# A helical minibinder against a Sporolactobacillus Cro/Cl family regulator

The target is a Cro/Cl family transcriptional regulator from Sporolactobacillus, or possibly one domain of it.

Target sequence: MGNTLGSRIRFLRDEKRLSQLEMARQLNISNAQLSRYESGARKPDPEMIVQIADYLSVSTDYLLGRTGFINEPVTGYESAQDKELVDQARSISGLDQMILQMAAQPEKAKKLIQIWELLK

Starting binder sequence: SEEVRRIEEQLYDFRMLLAGAKHLLYEAEHAPEDSPERRRRIRQLRRLIALFEEVIAGTRAELREARRRAAAANA

All structures and outcomes described here come from computation, and none has been measured in an experiment.

## Helix 2 and the neighboring face of helix 1

The first candidate changes the binder with K22F and L51M, and the predicted bottom line is essentially unaffected binding. Position 22, on helix 1, has no stable partner as either residue. On helix 2, L51 rests against target K110 and I113, whereas M51 meets A109 and I113 as the binder repositions. A flexible nonpolar side chain seems an adequate substitute for leucine, but the starting design remains the running best.

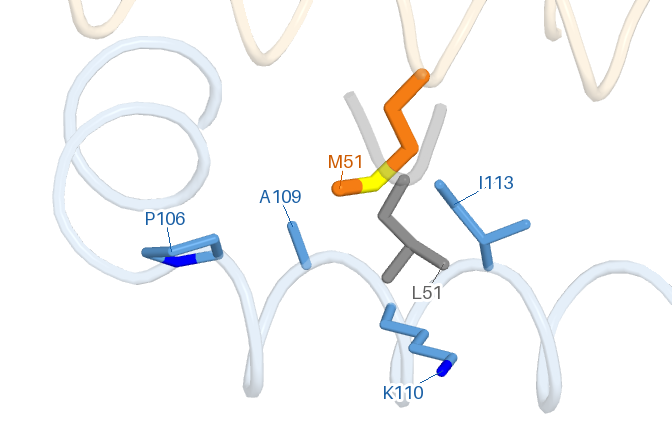
L51M beside target A109, K110 and I113, with the old side chain in gray, the new one in orange and target residues in blue. Here and below, any dashes link polar atoms that lie close in one sampled model; the discussion ignores those that don't recur across predictions.

Judged against the running best, Q44L with L63V confers diminished predicted binding. Binder L44 lies against target A103 and A104 just as Q44 does, and position 63 stays clear of the target. The binder moves, bringing its R47 against target P106. No lost contact at either position explains the decline, and the pair is dropped.

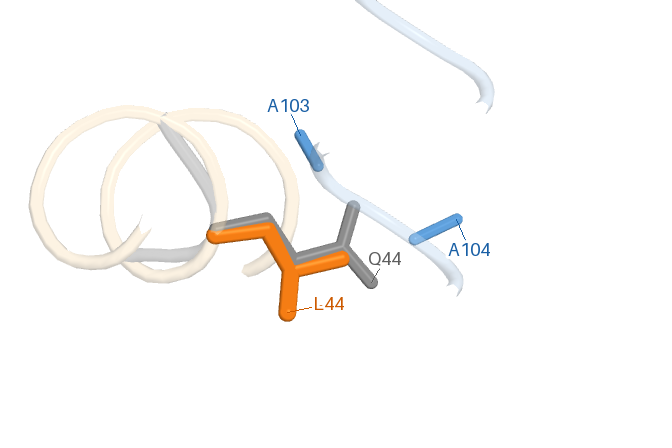
Q44L near target A103 and A104, with the old binder overlaid on the new pose.

In the model, M16R and R47F render the binder far less sticky toward the target. Binder M16 nestles among target Q88, A89 and I92, which R16 only grazes. F47 gains a fuller hold on target P106 and reaches K110, but binder F14 loses target E117. Putting a charge in methionine's largely nonpolar niche is a plausible cause, although the changes are not tested apart.

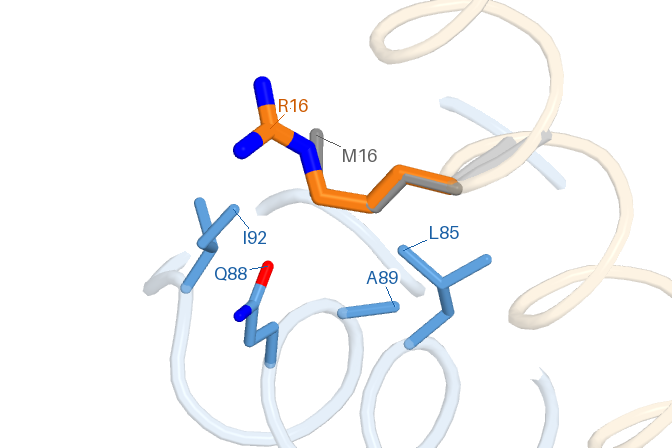
M16R among target L85, Q88, A89 and I92, with the old binder overlaid on the new pose.

## Around target L100, A103 and A104

The L45I variant probably binds about as strongly as the running best, according to the prediction. Binder L45 touches target L100 and A103, while I45 keeps only L100. Binder R41 also leaves L100, and binder R15 loses its hydrogen bond to target Q81. These contacts appear dispensable here, but the change offers no advantage and is not kept.

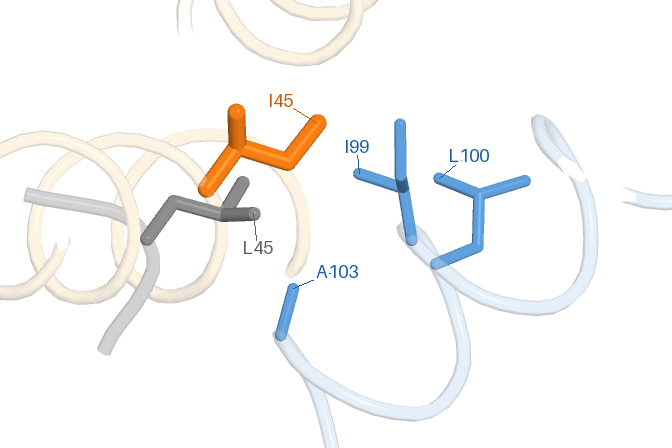
L45I facing target I99, L100 and A103.

One would expect the Q44V variant, compared with the running best, to bind more weakly. The binder settles differently, and its shorter V44 retains target A103 but no longer reaches A104. Since leucine reaches both and its candidate also falls behind, length is unlikely to be the whole explanation. Glutamine's polar tip may matter too.

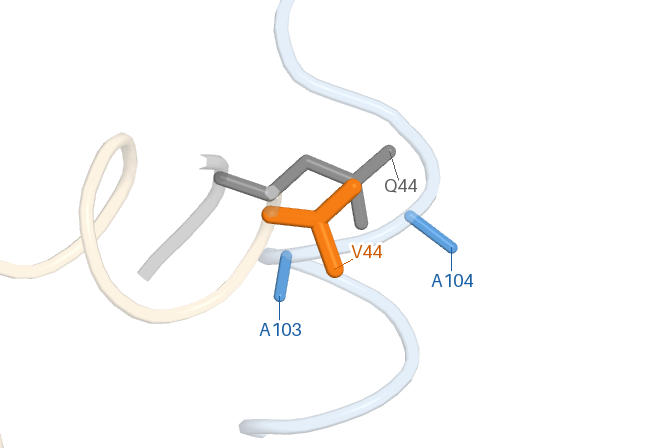
Q44V next to target A103 and A104.

The predicted affinity class for L24N with Q44M is severely compromised. In the running best, binder L24 covers target D96, I99 and L100, and Q44 meets the alanine pair. The variant yields no reliable bound arrangement, so its contacts cannot be described. Asparagine plausibly makes a poor cover for I99 and L100, but methionine at 44 may share the blame.

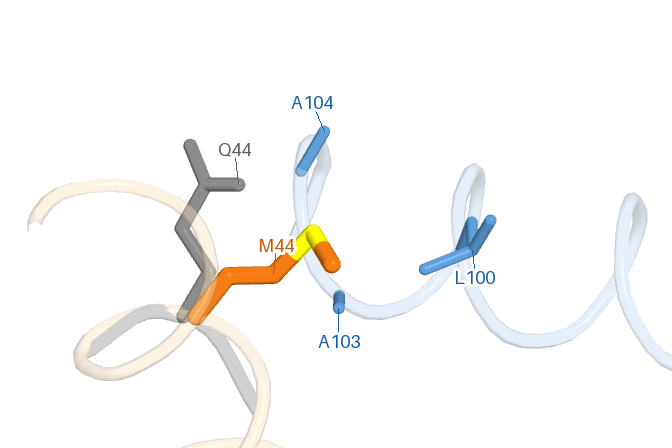
Q44M near target L100, A103 and A104, with the variant placed on the earlier design's pose.

The bottom line on L45K with L63H is much poorer predicted binding. Again the model cannot place the binder with confidence. Binder L63 has no lasting target contact to lose, so suspicion falls on lysine, which brings a charge to where L45 meets target L100 and A103. This would fit the tolerance of nonpolar isoleucine, though L63H could also contribute.

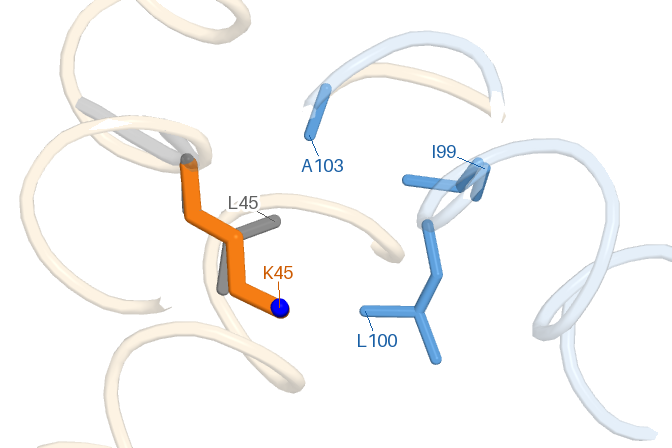
L45K near target I99, L100 and A103, with the variant placed on the earlier design's pose.

## Across the two binding helices

Judged against the running best, A19S with R60K confers sharply diminished predicted binding. Binder A19 sits against target L85 and V86, whereas S19 keeps only L85. The binder shifts, and its R15 gives up the hydrogen bond to target Q81. Position 60 makes no persistent contact in either form. A hydroxyl may be costly against this nonpolar patch, although serine is not tested alone.

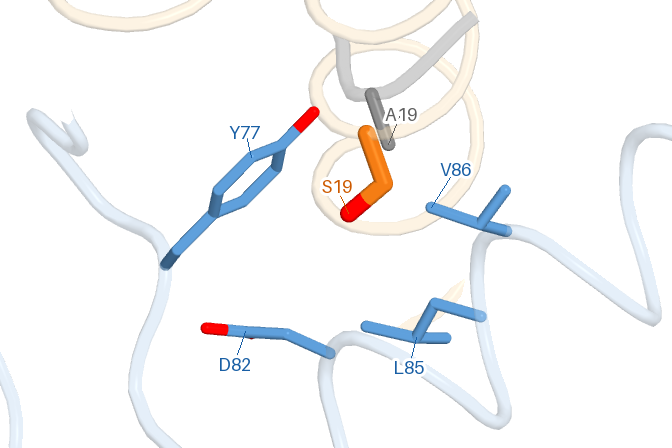
A19S beside target Y77, D82, L85 and V86.

L24Y and R67V render the modelled binder less sticky toward the target. In an altered pose, binder Y24 hydrogen-bonds to target D96 and stays against D96 and L100, but lacks leucine's contact with I99. Position 67 remains uninvolved. The new hydrogen bond may be poor compensation for that nonpolar contact, a reading consistent with the asparagine candidate. Leucine stays.

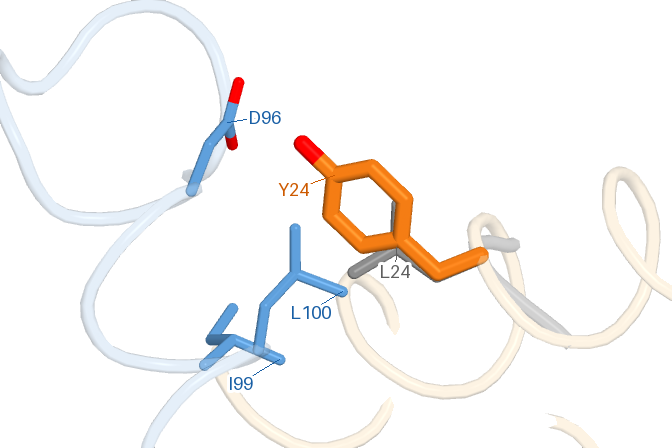
L24Y facing target D96, I99 and L100, with the old binder overlaid on the new pose.

The variant with A19Q and L48I probably binds far less strongly, by the model's estimate. No dependable complex emerges. Glutamine puts a larger, polar group where binder A19 meets target L85 and V86, while isoleucine moves the branch point of the binder side chain that fits against target I99, M102 and A103. Either could disturb the fit.

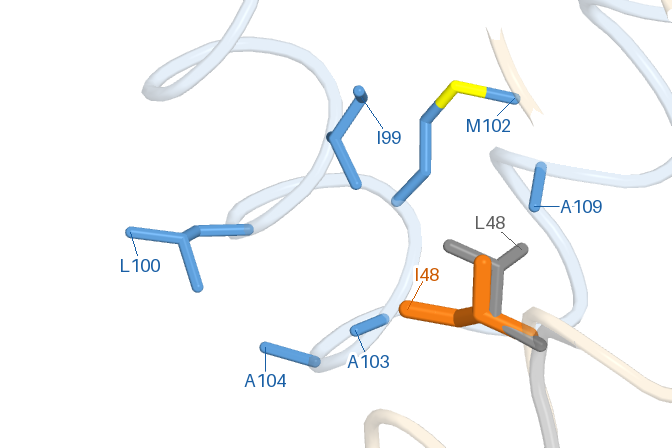
L48I near target I99, M102 and A103, with the variant placed on the earlier design's pose.

One would expect Q10E with T59L to bind more weakly than the running best. Binder Q10 hydrogen-bonds to the backbone of target E117. E10 lacks the amide donor and sets a negative charge beside that glutamate, so repulsion is a reasonable inference. As the binder moves, its R6 loses target K120 and its R15 loses the bond to target Q81. Position 59 stays out of steady contact.

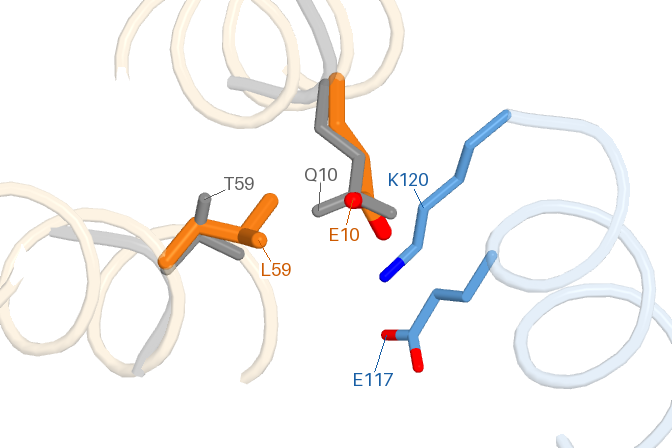
Q10E and T59L, shown with target E117 and K120 and the old binder overlaid on the new pose.

For Q44F, the predicted affinity class is severely compromised. The model finds no convincing placement once an aromatic ring replaces binder Q44 beside target A103 and A104. As this change stands alone, the loss belongs to position 44. Together with the leucine, valine and methionine candidates, it suggests that a more hydrophobic side chain is unhelpful here.

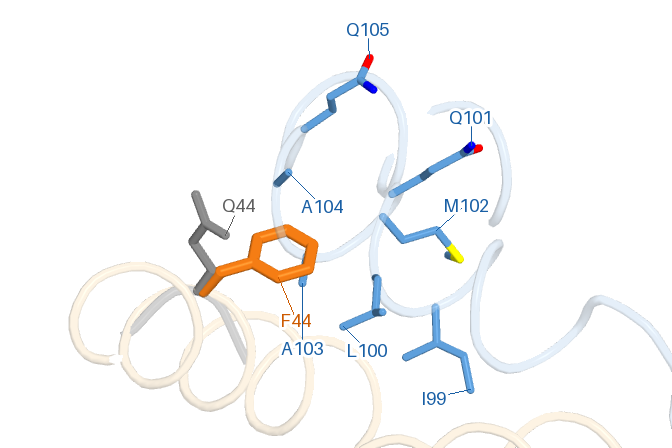
Q44F near target L100, A103 and A104, with the variant placed on the earlier design's pose.

## The inner face of helix 1

The bottom line on G20L is improved predicted binding. Binder G20, having no side chain, merely brushes target A89 and I99. L20 reaches in among A89, L95, D96 and I99, apparently filling a vacant, largely nonpolar space; leucine also favors a helix more than glycine does. The binder resettles so that its F52 gains target I99, while its A19 releases V86 and its H23 no longer lies against R90. This candidate becomes the running best.

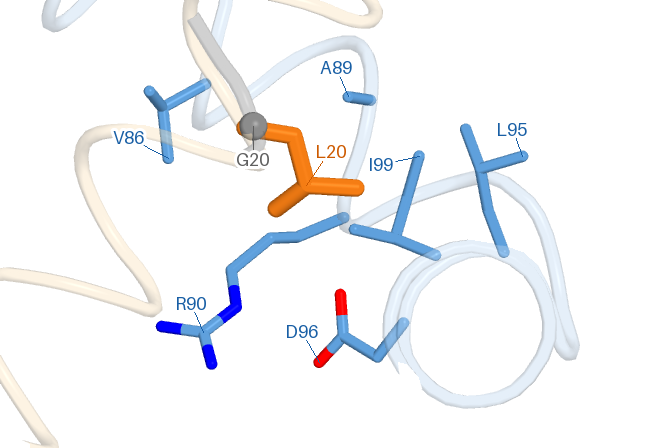
G20L among target A89, L95, D96 and I99, with the old binder overlaid on the new pose.

Judged against this new running best, Q10L with L17F confers improved predicted binding. Binder L10 trades the backbone hydrogen bond to target E117 for contact with W116, E117 and K120, whose ring and side-chain carbons offer nonpolar surface. Binder F17 keeps leucine's partners, target L95, I99 and W116, and adds M98 as the pose adjusts. Both changes plausibly bury more hydrophobic surface, but their shares cannot be separated. Both are carried forward.

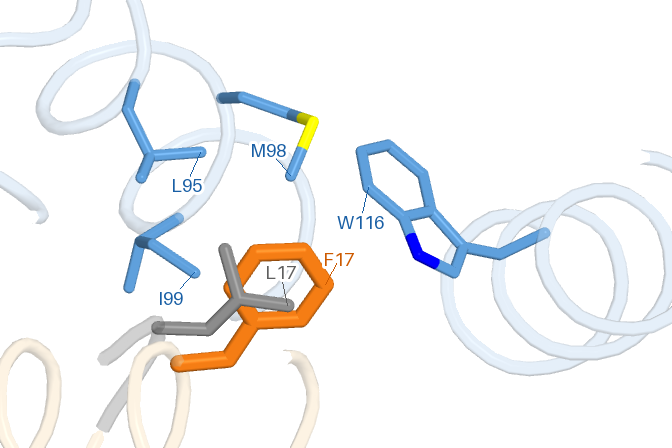
L17F among target L95, M98, I99 and W116.

## The rim near the target's loop and alanine pair

In the model, L25Y renders the binder neither appreciably more nor less sticky. Binder L25 has no regular partner, whereas Y25 reaches target V74, and a change in pose returns binder H23 to target R90. Extra contact at this edge seems to be worth little, and the running best stands.

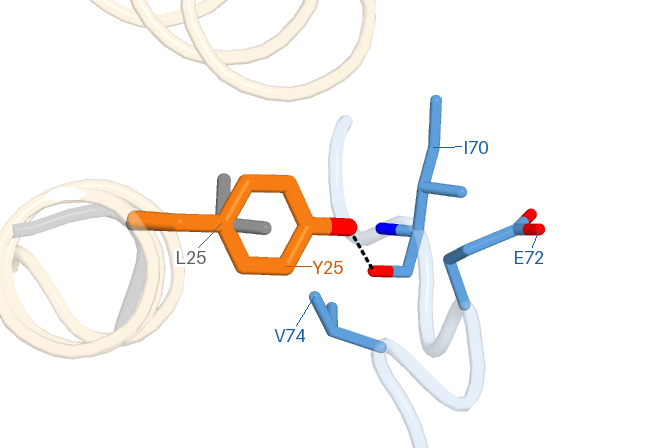
L25Y near target I70, E72 and V74, with the old binder overlaid on the new pose.

The variant with H23F and E27Q is predicted to bind about as strongly as the running best. In a readjusted pose, binder F23 keeps histidine's contacts with target Y77 and V86 and adds R90, while binder L24 regains target D96. Neutral Q27, however, loses the salt bridge that E27 forms with R90. Gain and loss may cancel, or both may be small. Neither change is retained.

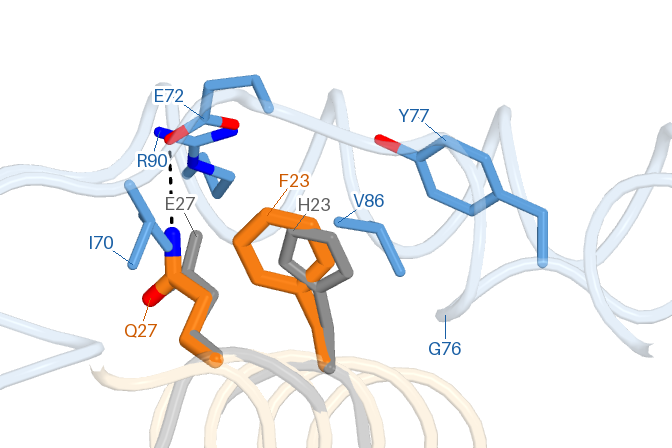
H23F and E27Q near target Y77, V86 and R90, with the old binder overlaid on the new pose.

One would expect H23R with E33D to bind more tightly than the running best. Binder R23 still lies along target Y77 and V86, and now hydrogen-bonds to the backbone of target T75. Binder L20 also picks up target R90. The arginine comes close to R90's like charge, perhaps eased by the binder's nearby E27. Position 33, in the binder's loop, has no steady target contact, so R23 is the likelier contributor, though it is not isolated. The pair becomes part of the running best.

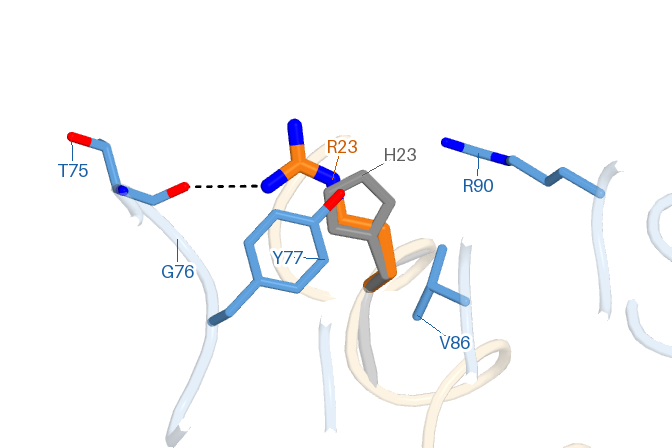
H23R near target T75, Y77, V86 and R90, with the old binder overlaid on the new pose.

The predicted affinity class for A19Q with L51Q is compromised. Binder Q19 adds target D82 to alanine's contact with L85, while Q51 keeps target I113 but lets go of K110. Binder K22, Y26 and R46 gain target F69, P73 and R66, respectively. Against that, binder R23 loses its bond to target T75, and binder R47 leaves target P106. Polar amides may suit neither nonpolar site, and the added contacts do not make up the difference. The pair is discarded.

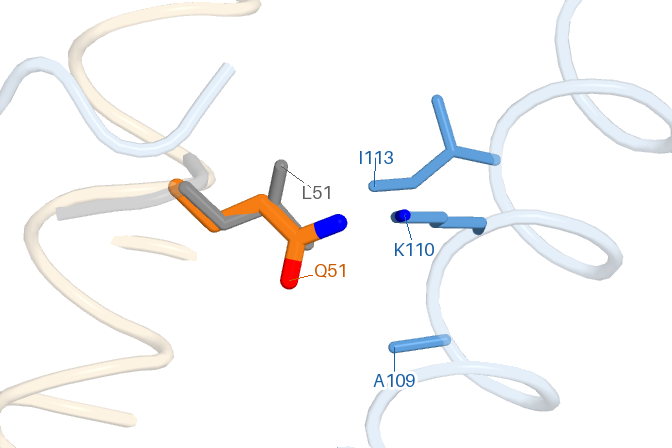
L51Q beside target A109, K110 and I113, with the old binder overlaid on the new pose.

The bottom line on Y26F with Q44E is predicted binding that is about the same. Binder F26 meets target G76 as tyrosine does, suggesting that the hydroxyl is dispensable. Binder E44 preserves the contacts with target A103 and A104. Unlike the nonpolar replacements tried earlier, glutamate keeps glutamine's shape and a polar end, which may explain the tolerance. The running best is unchanged.

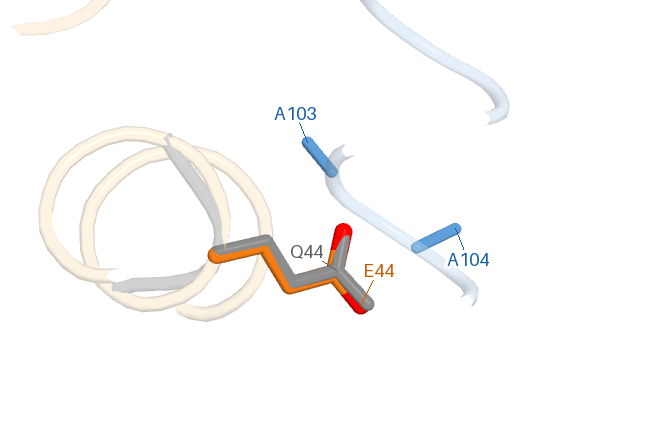
Q44E next to target A103 and A104, with the old binder overlaid on the new pose.

## What the target asks of a binder

The best design overall carries Q10L, L17F, G20L, H23R and E33D. It is predicted to bind far better than the starting design, with a confidently modelled interface.

Final binder sequence: SEEVRRIEELLYDFRMFLALAKRLLYEAEHAPDDSPERRRRIRQLRRLIALFEEVIAGTRAELREARRRAAAANA

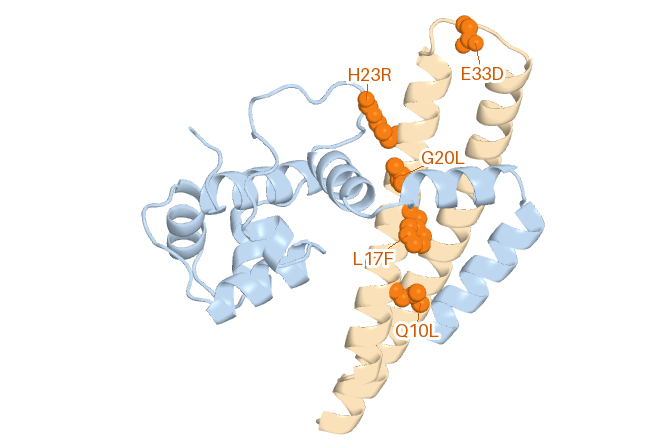
The whole final complex, with the target in pale blue, the binder in pale orange and side chains that differ from the start as orange spheres.

The predictions favor broad nonpolar coverage of the target's L95, M98, I99, M102, I113 and W116. On binder helix 1 this comes from L10, F14, F17, L20 and L24, with M16 alongside at target A89 and I92. Leucine in place of G20 is the only gain traced to a single change. On helix 2, L48, F52 and V55 continue the surface, while position 45 accepts leucine or isoleucine and position 51 leucine or methionine.

Around that core, the predictions favor a small alanine at binder position 19, glutamine or glutamate at 44, and an arginine at 23 that reaches the backbone of target T75. Salt bridges join binder D13, K22 and E27 to target K120, E78 and R90, respectively, although their individual worth is not established.

The predictions disfavor hydrophobic replacements at binder position 44, especially phenylalanine. With less certainty, because the changes come in pairs, they also argue against positive charge at 16 or 45, polar groups at 19, 24 or 51, and negative charge at 10 beside target E117.